# Side-chain requirements for a minibinder against a helix-turn-helix protein

A helical surface that mixes exposed hydrophobic groups with charged ones poses a double problem: a binder must cover the former while leaving the latter either solvated or suitably paired. The site considered here, on a helix-turn-helix type 11 domain-containing protein from Oscillospiraceae, is of this kind. All structures and binding effects below are computed rather than measured, and may be mistaken.

Target sequence: MKAKEKQLLEYLKKHCPGRENAISGKQMKKRFRIHEAELRKLVHNLRVDGAPICSDRTGYFYPANAWEVIATIGHLRRMRDGVEKAIRSLERATGAFRLPGGGEADR

Starting minibinder, 83 residues: MTPRERELLAEGARLVAKFKAVLKMPSSDEDGSEEVAEAMEEVGEDIAELYRAAVPYMKRNPEFKRKFQEIMLEGIRAYQASS

Here is the predicted structure of the unmutated complex.
């Protein structure tokens, strides 16, 4: 585990237990002097390593119980579904630019 | 068991039943998938908040703790079985 990942995890455990004590992404970025992309990478790496970092519209927190983790899974699934919807829309759009012989017939 | 403790058990049972119903909702299309994910997040948040409210009562009453945690485990097992 990288040093910054460990610092972020320990901060959440100590200062952000449960949803009522969530820290916003904006405040997290200021505290750790990082940009949005680095914050997302740190949280992703921690979650892949098994740290149960929770998040919702209010920000990031360390779970007080398993149900906060289940709610976070629901939140992440909504984000995944949104990305999948965009991907499917882009896939349909390639039909307007299909290779010769195929696209014209499908219009 | 106090009236408040019975209320927390009843609300827990109601919310876990709601959660189980969400897990059974059809999700084969785009709108269904979004509806399930939204409901899962919302009901999960409601249960998490209820759990937090129950903590002081679980500390004071082992019988309440046992019953409340069994309801919570029922929901978690249902989630794991659906995954």
């Amino acid at each position: 585990m990288k040093a910054k990942e460990k610092q972020l995890l320990e901060y959440l455990k100590k200062h952000c237990p449960g949803r009522e004590n969530a820290i916003s992404g904006k405040q997290m970025k200021k505290r750790f002097r990082i940009h949005e992309a680095e914050l997302r990478k740190l949280v992703h790496n921690l979650r892949v390593d098994g740290a149960p970092i929770c998040s919702d519209r209010t920000g990031y927190f360390y779970p007080a119980n398993a149900w906060e983790v289940i709610a976070t899974i629901g939140h992440l699934r909504r984000m995944r579904d949104g990305v999948e919807k965009a991907i499917r829309s882009l896939e349909r759009a390639t039909g307007a630019f299909r290779l010769p012989g195929g696209g014209e017939a499908d219009r | 068991m106090t009236p408040r403790e019975r209320e927390l058990l009843a609300e827990g049972a109601r919310l876990v039943a709601k959660f189980k119903a969400v897990l059974k909702m059809p999700s084969s299309d785009e709108d269904g998938s979004e509806e399930v994910a939204e409901a899962m997040e919302e009901v999960g948040e409601d249960i998490a908040e209820l759990y937090r409210a129950a903590v002081p009562y679980m500390k004071r009453n082992p019988e309440f703790k046992r019953k409340f945690q069994e309801i919570m485990l029922e929901g978690i097992r249902a989630y794991q079985a659906s995954s």

The binder's second helix runs along the target helix that carries W67, I70 and I73 at one end and R77, R78, D81, K85 and R88 toward the other. Its first and third helices reach the hydrophobic end. Every substitution is made in the binder, and each mutant is compared with the baseline, the best design up to that point.

## The first helix and the hydrophobic end of the site

Versus the baseline, the R6A mutant is predicted to be an equally good binder. Position 6, in the first helix, makes no lasting contact with the target as either arginine or alanine, which probably explains why its charge is dispensable. The starting design remains the baseline.

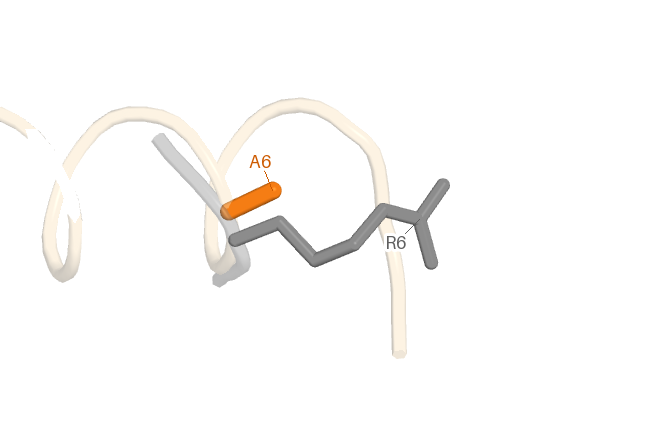
R6A, with the old side chain in gray and the new in orange; target residues, blue in other close-ups, are too distant to be drawn. These views use one predicted model apiece and draw its polar contacts as dashes; only those that persist from model to model count as bonds in the text.

Once R52A is made, the modelled interaction with the target is preserved. The arginine, in the second helix, forms salt bridges with target E20 and E68, which alanine cannot reach. These ion pairs may return little more than they cost in desolvation and side-chain freedom. Arginine is retained.

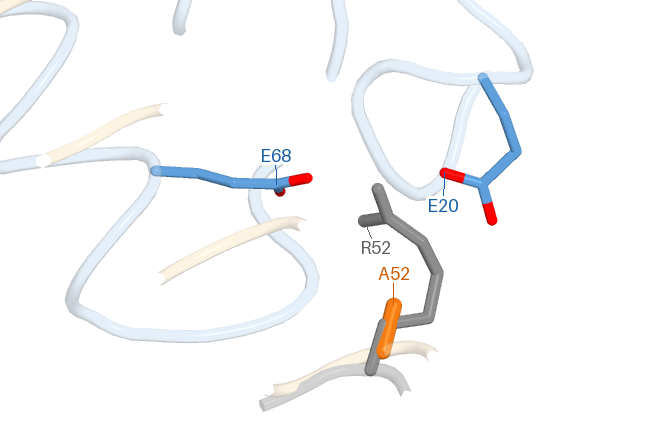
R52A beside target E20 and E68.

G44A appears to improve predicted binding greatly. Glycine, midway along the second helix, only grazes target W67 and A71, whereas alanine rests against I70 and A71. Binder D31 also gains a salt bridge to target K85. The added methyl group plausibly fills a small hydrophobic gap while stabilizing the helix. This mutant becomes the baseline.

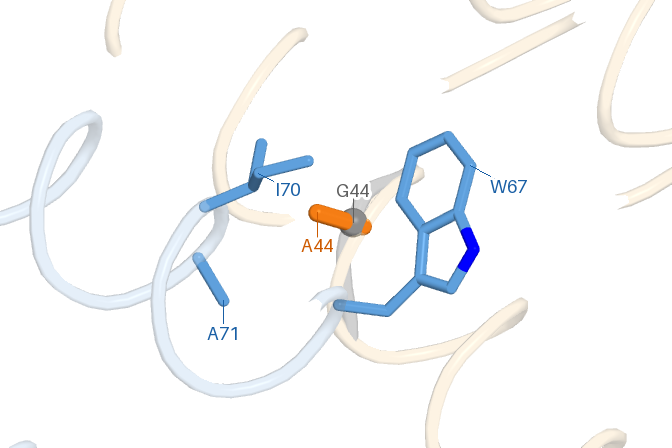
G44A with target W67, I70 and A71.

In the E45Q/R52K mutant, recognition of the target is predicted to be better. Glutamine removes a negative charge near target D56 and lies lightly against target R19, while lysine keeps the salt bridges to target E20 and E68. Binder A48 gains a backbone hydrogen bond to target N65, although binder E49 now approaches those same two glutamates. Relief of repulsion at position 45 is a reasonable explanation, but the substitutions cannot be credited separately. Both are carried forward.

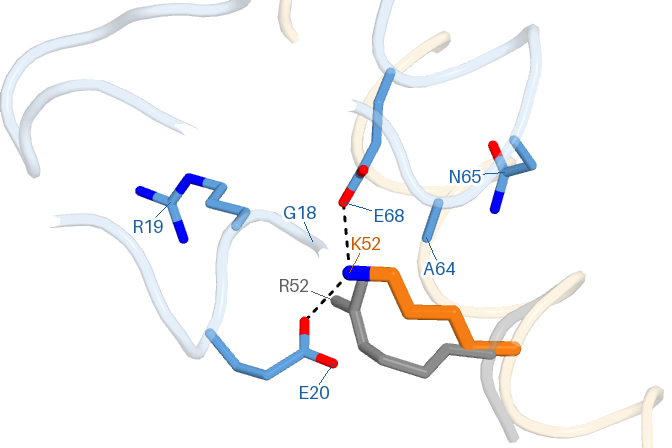
R52K among target R19, E20, N65 and E68.

## The charged end and the hydrophobic patch

The E34Q mutant is expected to engage the target about as strongly as the baseline does. Glutamate, early in the second helix, forms a salt bridge with target K85; glutamine instead hydrogen-bonds to the backbone of target R78 and touches D81. One polar arrangement seems to compensate for the other, and the baseline is unchanged.

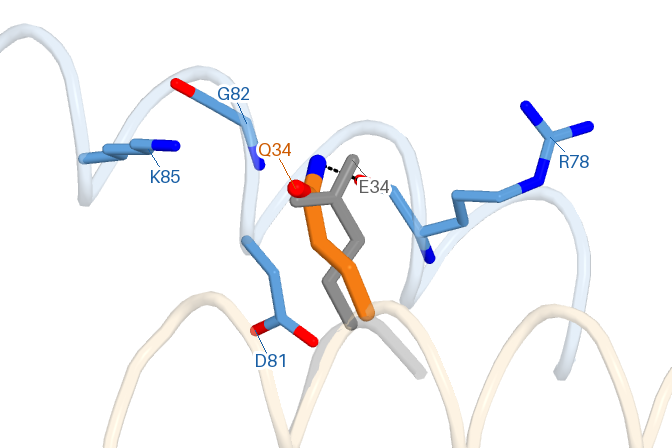
E34Q with target R78, D81, G82 and K85.

Against the baseline, F19N is predicted to be much the weaker binder. Phenylalanine reaches from the first helix to cover target W67 and I70, but asparagine touches only W67. Binder M40 also loses target I73, and binder Y79 loses its hydrogen bond to target R77. The ring thus seems both to shield the hydrophobic patch and to support the surrounding packing. F19 stays.

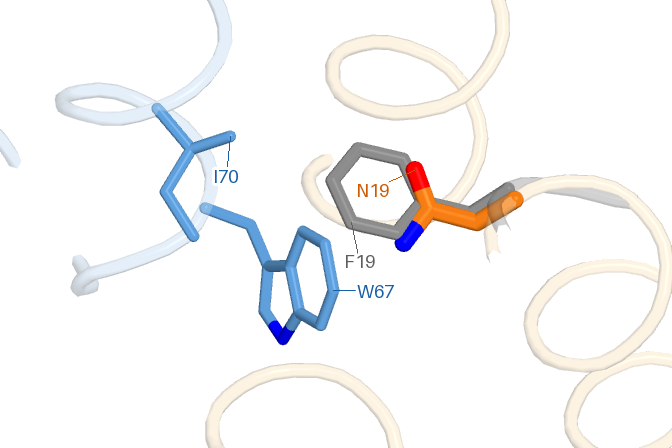
F19N against target W67 and I70.

With E30S in place, the computed interaction holds at the baseline level. Glutamate, near the start of the second helix, pairs with target R88 but also sits beside the negatively charged target E84. Serine keeps only a contact with target K85, so the lost attraction and lost repulsion may cancel. The substitution is not adopted.

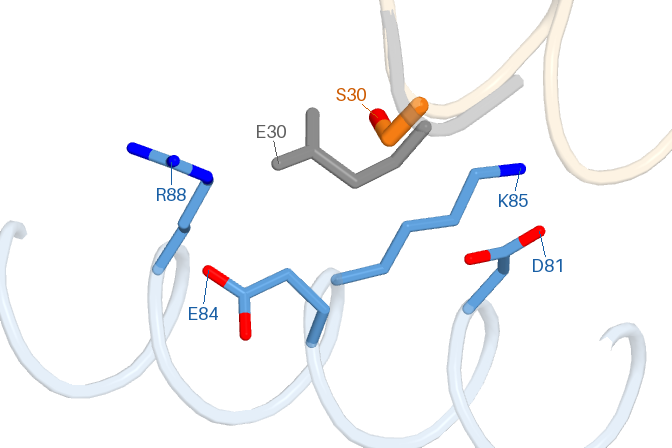
E30S with target D81, E84, K85 and R88.

S33N/I76K is predicted to impair binding severely. In the baseline, binder S33 hydrogen-bonds to target D81, and binder I76, in the third helix, lies against target W67. The mutant docks differently, with N33 at target S55 and H75, and K76 at target E91. Placing a charge in the hydrophobic cluster is a plausible cause, though the change at position 33 may contribute. Neither is kept.

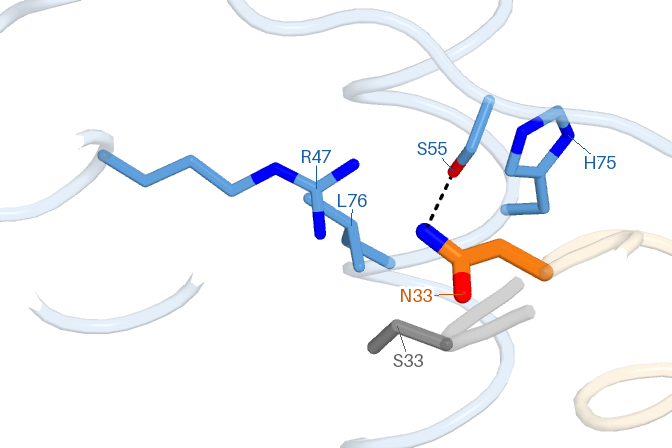
S33N near target R47, S55, H75 and L76, with the old binder superimposed on the new pose.

In the E30Q/A37L mutant, modelled recognition is poorer. Binder A37, in the second helix, sits against target R77 and R78. In the mutant the binder slips, bringing leucine to target H75, R78 and M79, and glutamine away from target R88 to M79. Binder S33, M40 and E41 lose their respective contacts with target D81, I73 and G74. The displacement probably accounts for the decline, but cannot be assigned to either substitution alone. The baseline stands.

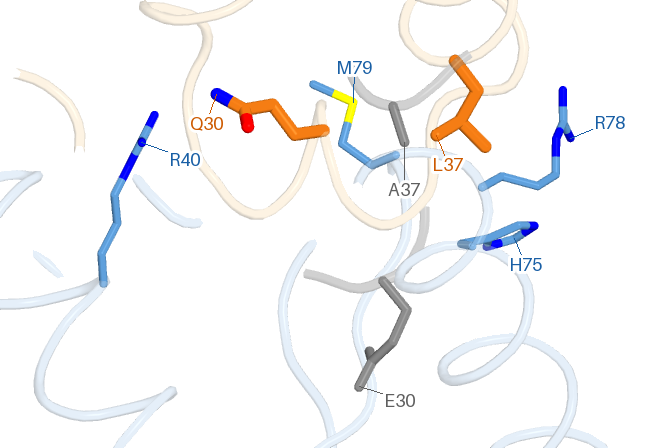
A37L and E30Q near target R40, H75, R78 and M79, with the old binder superimposed on the new pose.

The F19Y/I47E mutant is predicted to engage the target far less strongly than the baseline does. Binder F19 and I47, the latter in the second helix, both normally touch target W67. The mutant cannot be placed reliably on the target, so its contacts are unknown. Burying a hydroxyl and a carboxylate in this nonpolar patch would presumably be costly, and the pair is discarded.

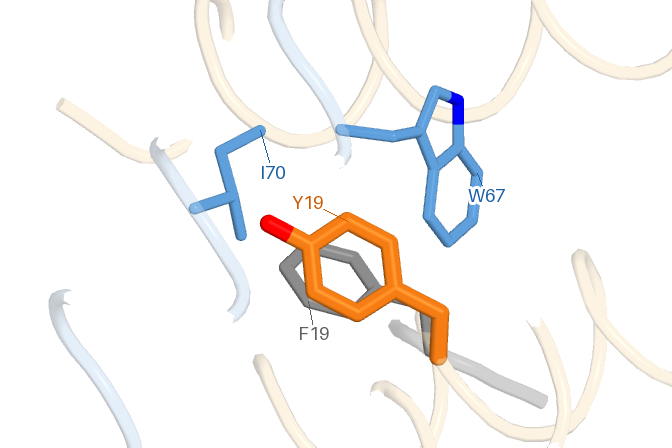
F19Y with target W67 and I70.

## The margins of the site and the third helix

Compared with the baseline, E30L is computed to bind about equally well. Leucine gives up the salt bridge to target R88 and lies across target D81, E84, K85 and R88. Contact with their aliphatic portions, together with relief of repulsion from E84, may offset the loss. Glutamate is retained.

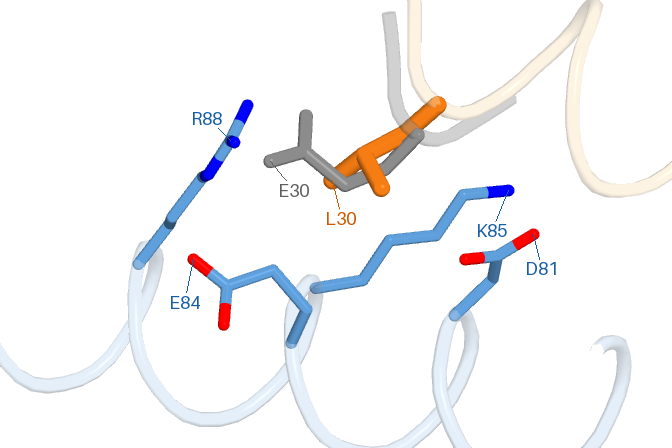
E30L among target D81, E84, K85 and R88.

Once K52V is made, the predicted interaction is undermined. Valine loses the salt bridges to target E20 and E68, and binder A48 loses its backbone hydrogen bond to target N65. Binder E49 leaves those glutamates to pair with target R19, evidently without compensating. Because alanine is tolerated here in the starting design, lost charge is an incomplete explanation; valine's poor helix propensity or the changed background may matter. Lysine stays.

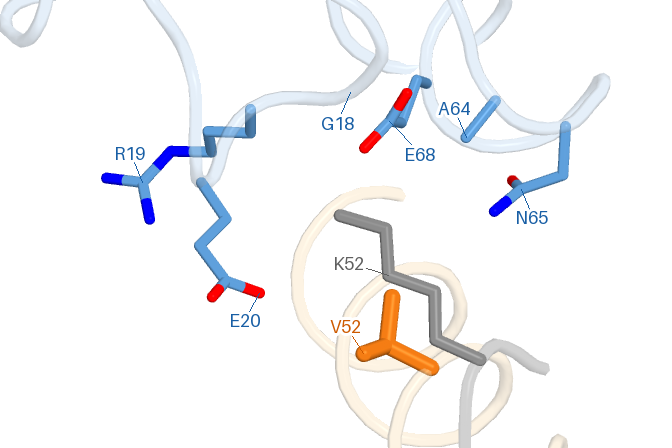
K52V with target R19, E20, N65 and E68.

Y79F appears, in the model, to improve binding. This third-helix ring keeps its contacts with target I70 and I73 and gives up the hydroxyl's hydrogen bond to target R77. The contacts alone do not explain the gain, although that bond may fail to repay the cost of partly desolvating the hydroxyl. Y79F joins the baseline.

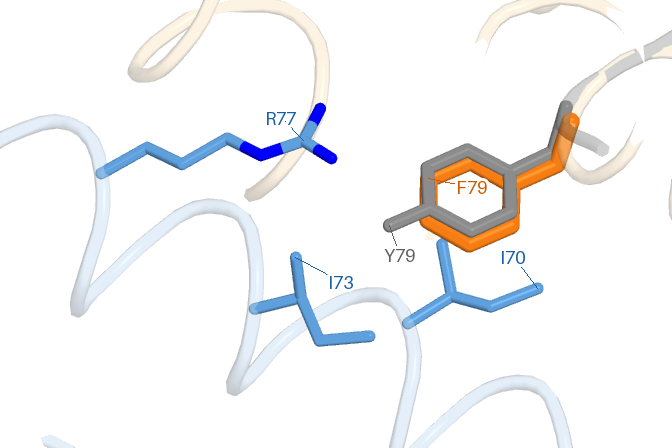
Y79F against target I70, I73 and R77.

In the E30L/Y51N mutant, recognition is predicted to be far poorer. Binder Y51, late in the second helix, normally rests against target N65. The mutant adopts another pose, in which N51 hydrogen-bonds to the backbone of target S89 and L30 has no persistent partner. Since E30L alone is neutral in the preceding baseline, loss of the tyrosine is the likelier cause. Neither substitution is carried forward.

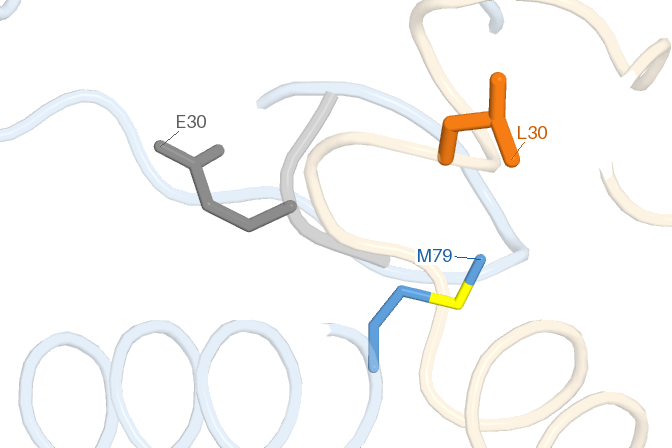
E30L near target M79, with the old binder superimposed on the new pose.

## Along the face of the second helix

The A37W mutant is expected to engage the target as strongly as the baseline does. Tryptophan keeps alanine's contacts with target R77 and R78 and adds a hydrogen bond to target D81, while binder E34 exchanges a hydrogen bond to target D81 for one to the backbone of G82. Gains and losses seem to balance, and bulk at position 37 is therefore unlikely by itself to explain the E30Q/A37L result. Alanine is retained.

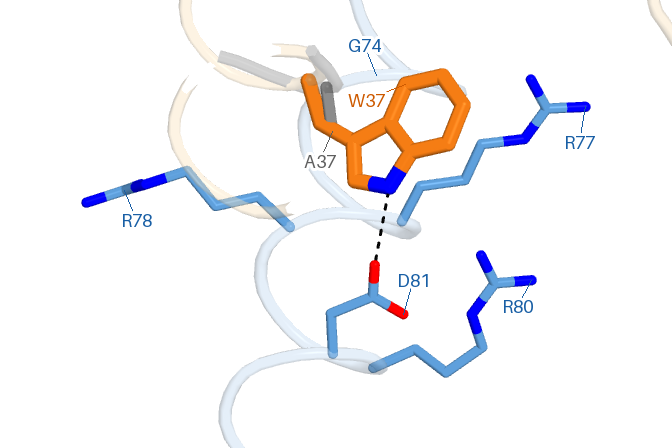
A37W with target G74, R77, R78, R80 and D81.

Versus the baseline, E30H is predicted to be a comparable binder. Histidine touches target E84 and R88 and replaces the salt bridge to R88 with a hydrogen bond. A formal negative charge again seems unnecessary here, and the baseline is unchanged.

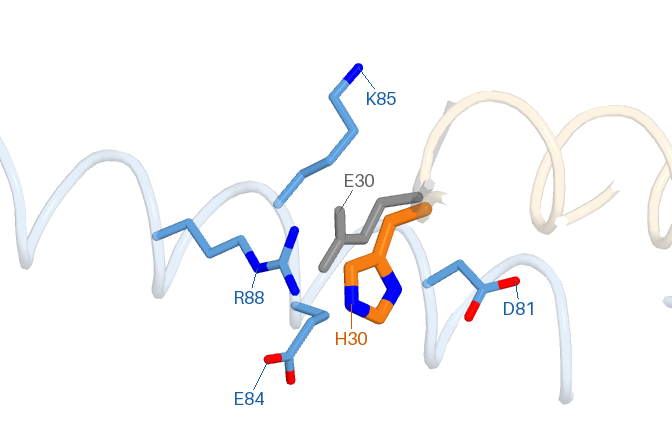
E30H beside target D81, E84, K85 and R88.

After E38D, the modelled interaction is essentially as before. Glutamate lies against target R78, and the shorter aspartate keeps that contact while adding a salt bridge. The new ion pair may add little because binder E41 already pairs with the same arginine. The substitution is not adopted.

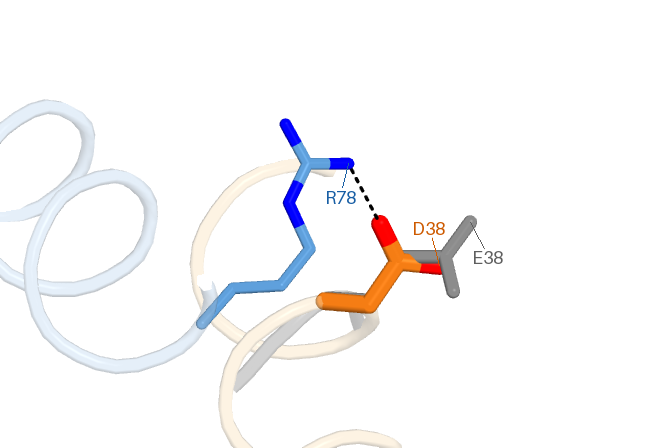
E38D beside target R78.

E30N appears to have no appreciable effect on predicted binding. Asparagine touches target K85 and hydrogen-bonds to target R88 in place of the salt bridge, leaving no negative charge beside target E84. As with serine, leucine and histidine, the exchange seems roughly even, and glutamate stays.

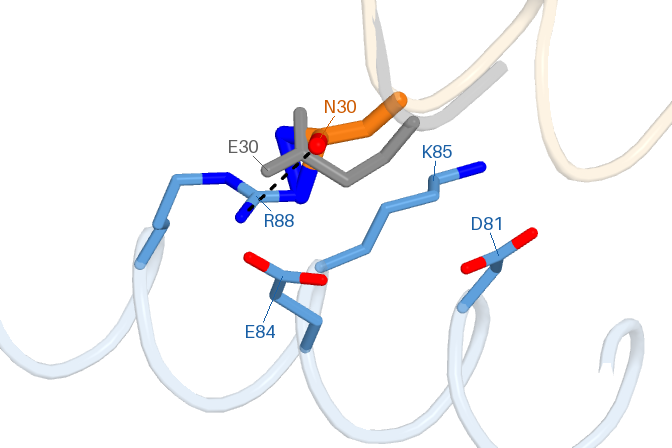
E30N with target D81, E84, K85 and R88.

The Q45F mutant is computed to engage the target about as strongly as the baseline does. Glutamine only brushes target R19, D56 and A71, whereas phenylalanine makes fuller contact with these and with target F61 and E68. Covering charged groups may cost as much as the added packing returns. Glutamine is retained.

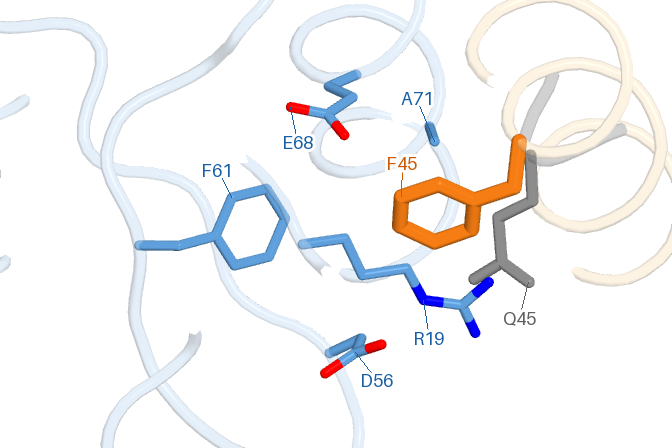
Q45F among target R19, D56, F61, E68 and A71.

## The interface as a whole

The best design of the series is G44A/E45Q/R52K/Y79F. It is predicted to bind far better than the starting design, and its interface is modelled with confidence.

Final sequence: MTPRERELLAEGARLVAKFKAVLKMPSSDEDGSEEVAEAMEEVAQDIAELYKAAVPYMKRNPEFKRKFQEIMLEGIRAFQASS

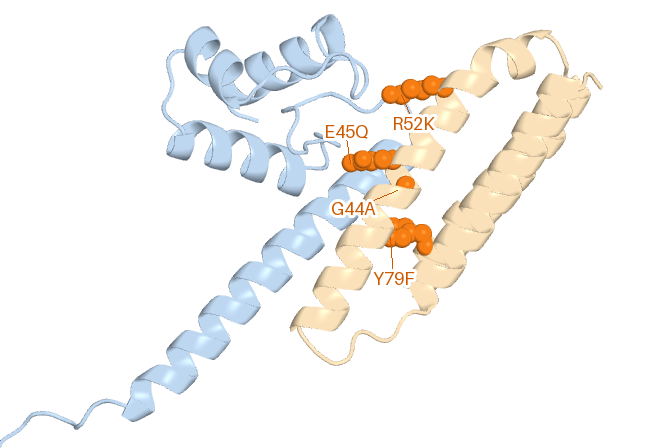
The final complex, with the target in pale blue, the binder in pale orange and the side chains that differ from the start as orange spheres.

The predictions favor, above all, a nonpolar cover for target W67, I70, A71 and I73. Binder F19, M40, A44, I47, M72, I76 and F79 supply it. The clearest evidence comes from single substitutions, which support phenylalanine over asparagine at 19, alanine over glycine at 44, and phenylalanine over tyrosine at 79. The case for hydrophobic residues at 47 and 76, and for tyrosine at 51 beside target N65, rests on double mutants and is less direct.

Near the target's acidic E20, D56 and E68, the favored combination is an uncharged residue at binder position 45 and lysine at 52, where valine is best avoided. Toward the target's charged end, binder positions 30, 34, 37 and 38 accept every single substitution tried, and extra hydrogen bonds or salt bridges there bring no clear predicted gain. Such tolerance may not extend to combined changes, as E30Q/A37L shows. Overall, the predictions favor a binder that fills the small gaps over the hydrophobic patch and keeps new polar or charged groups away from target W67 and I70.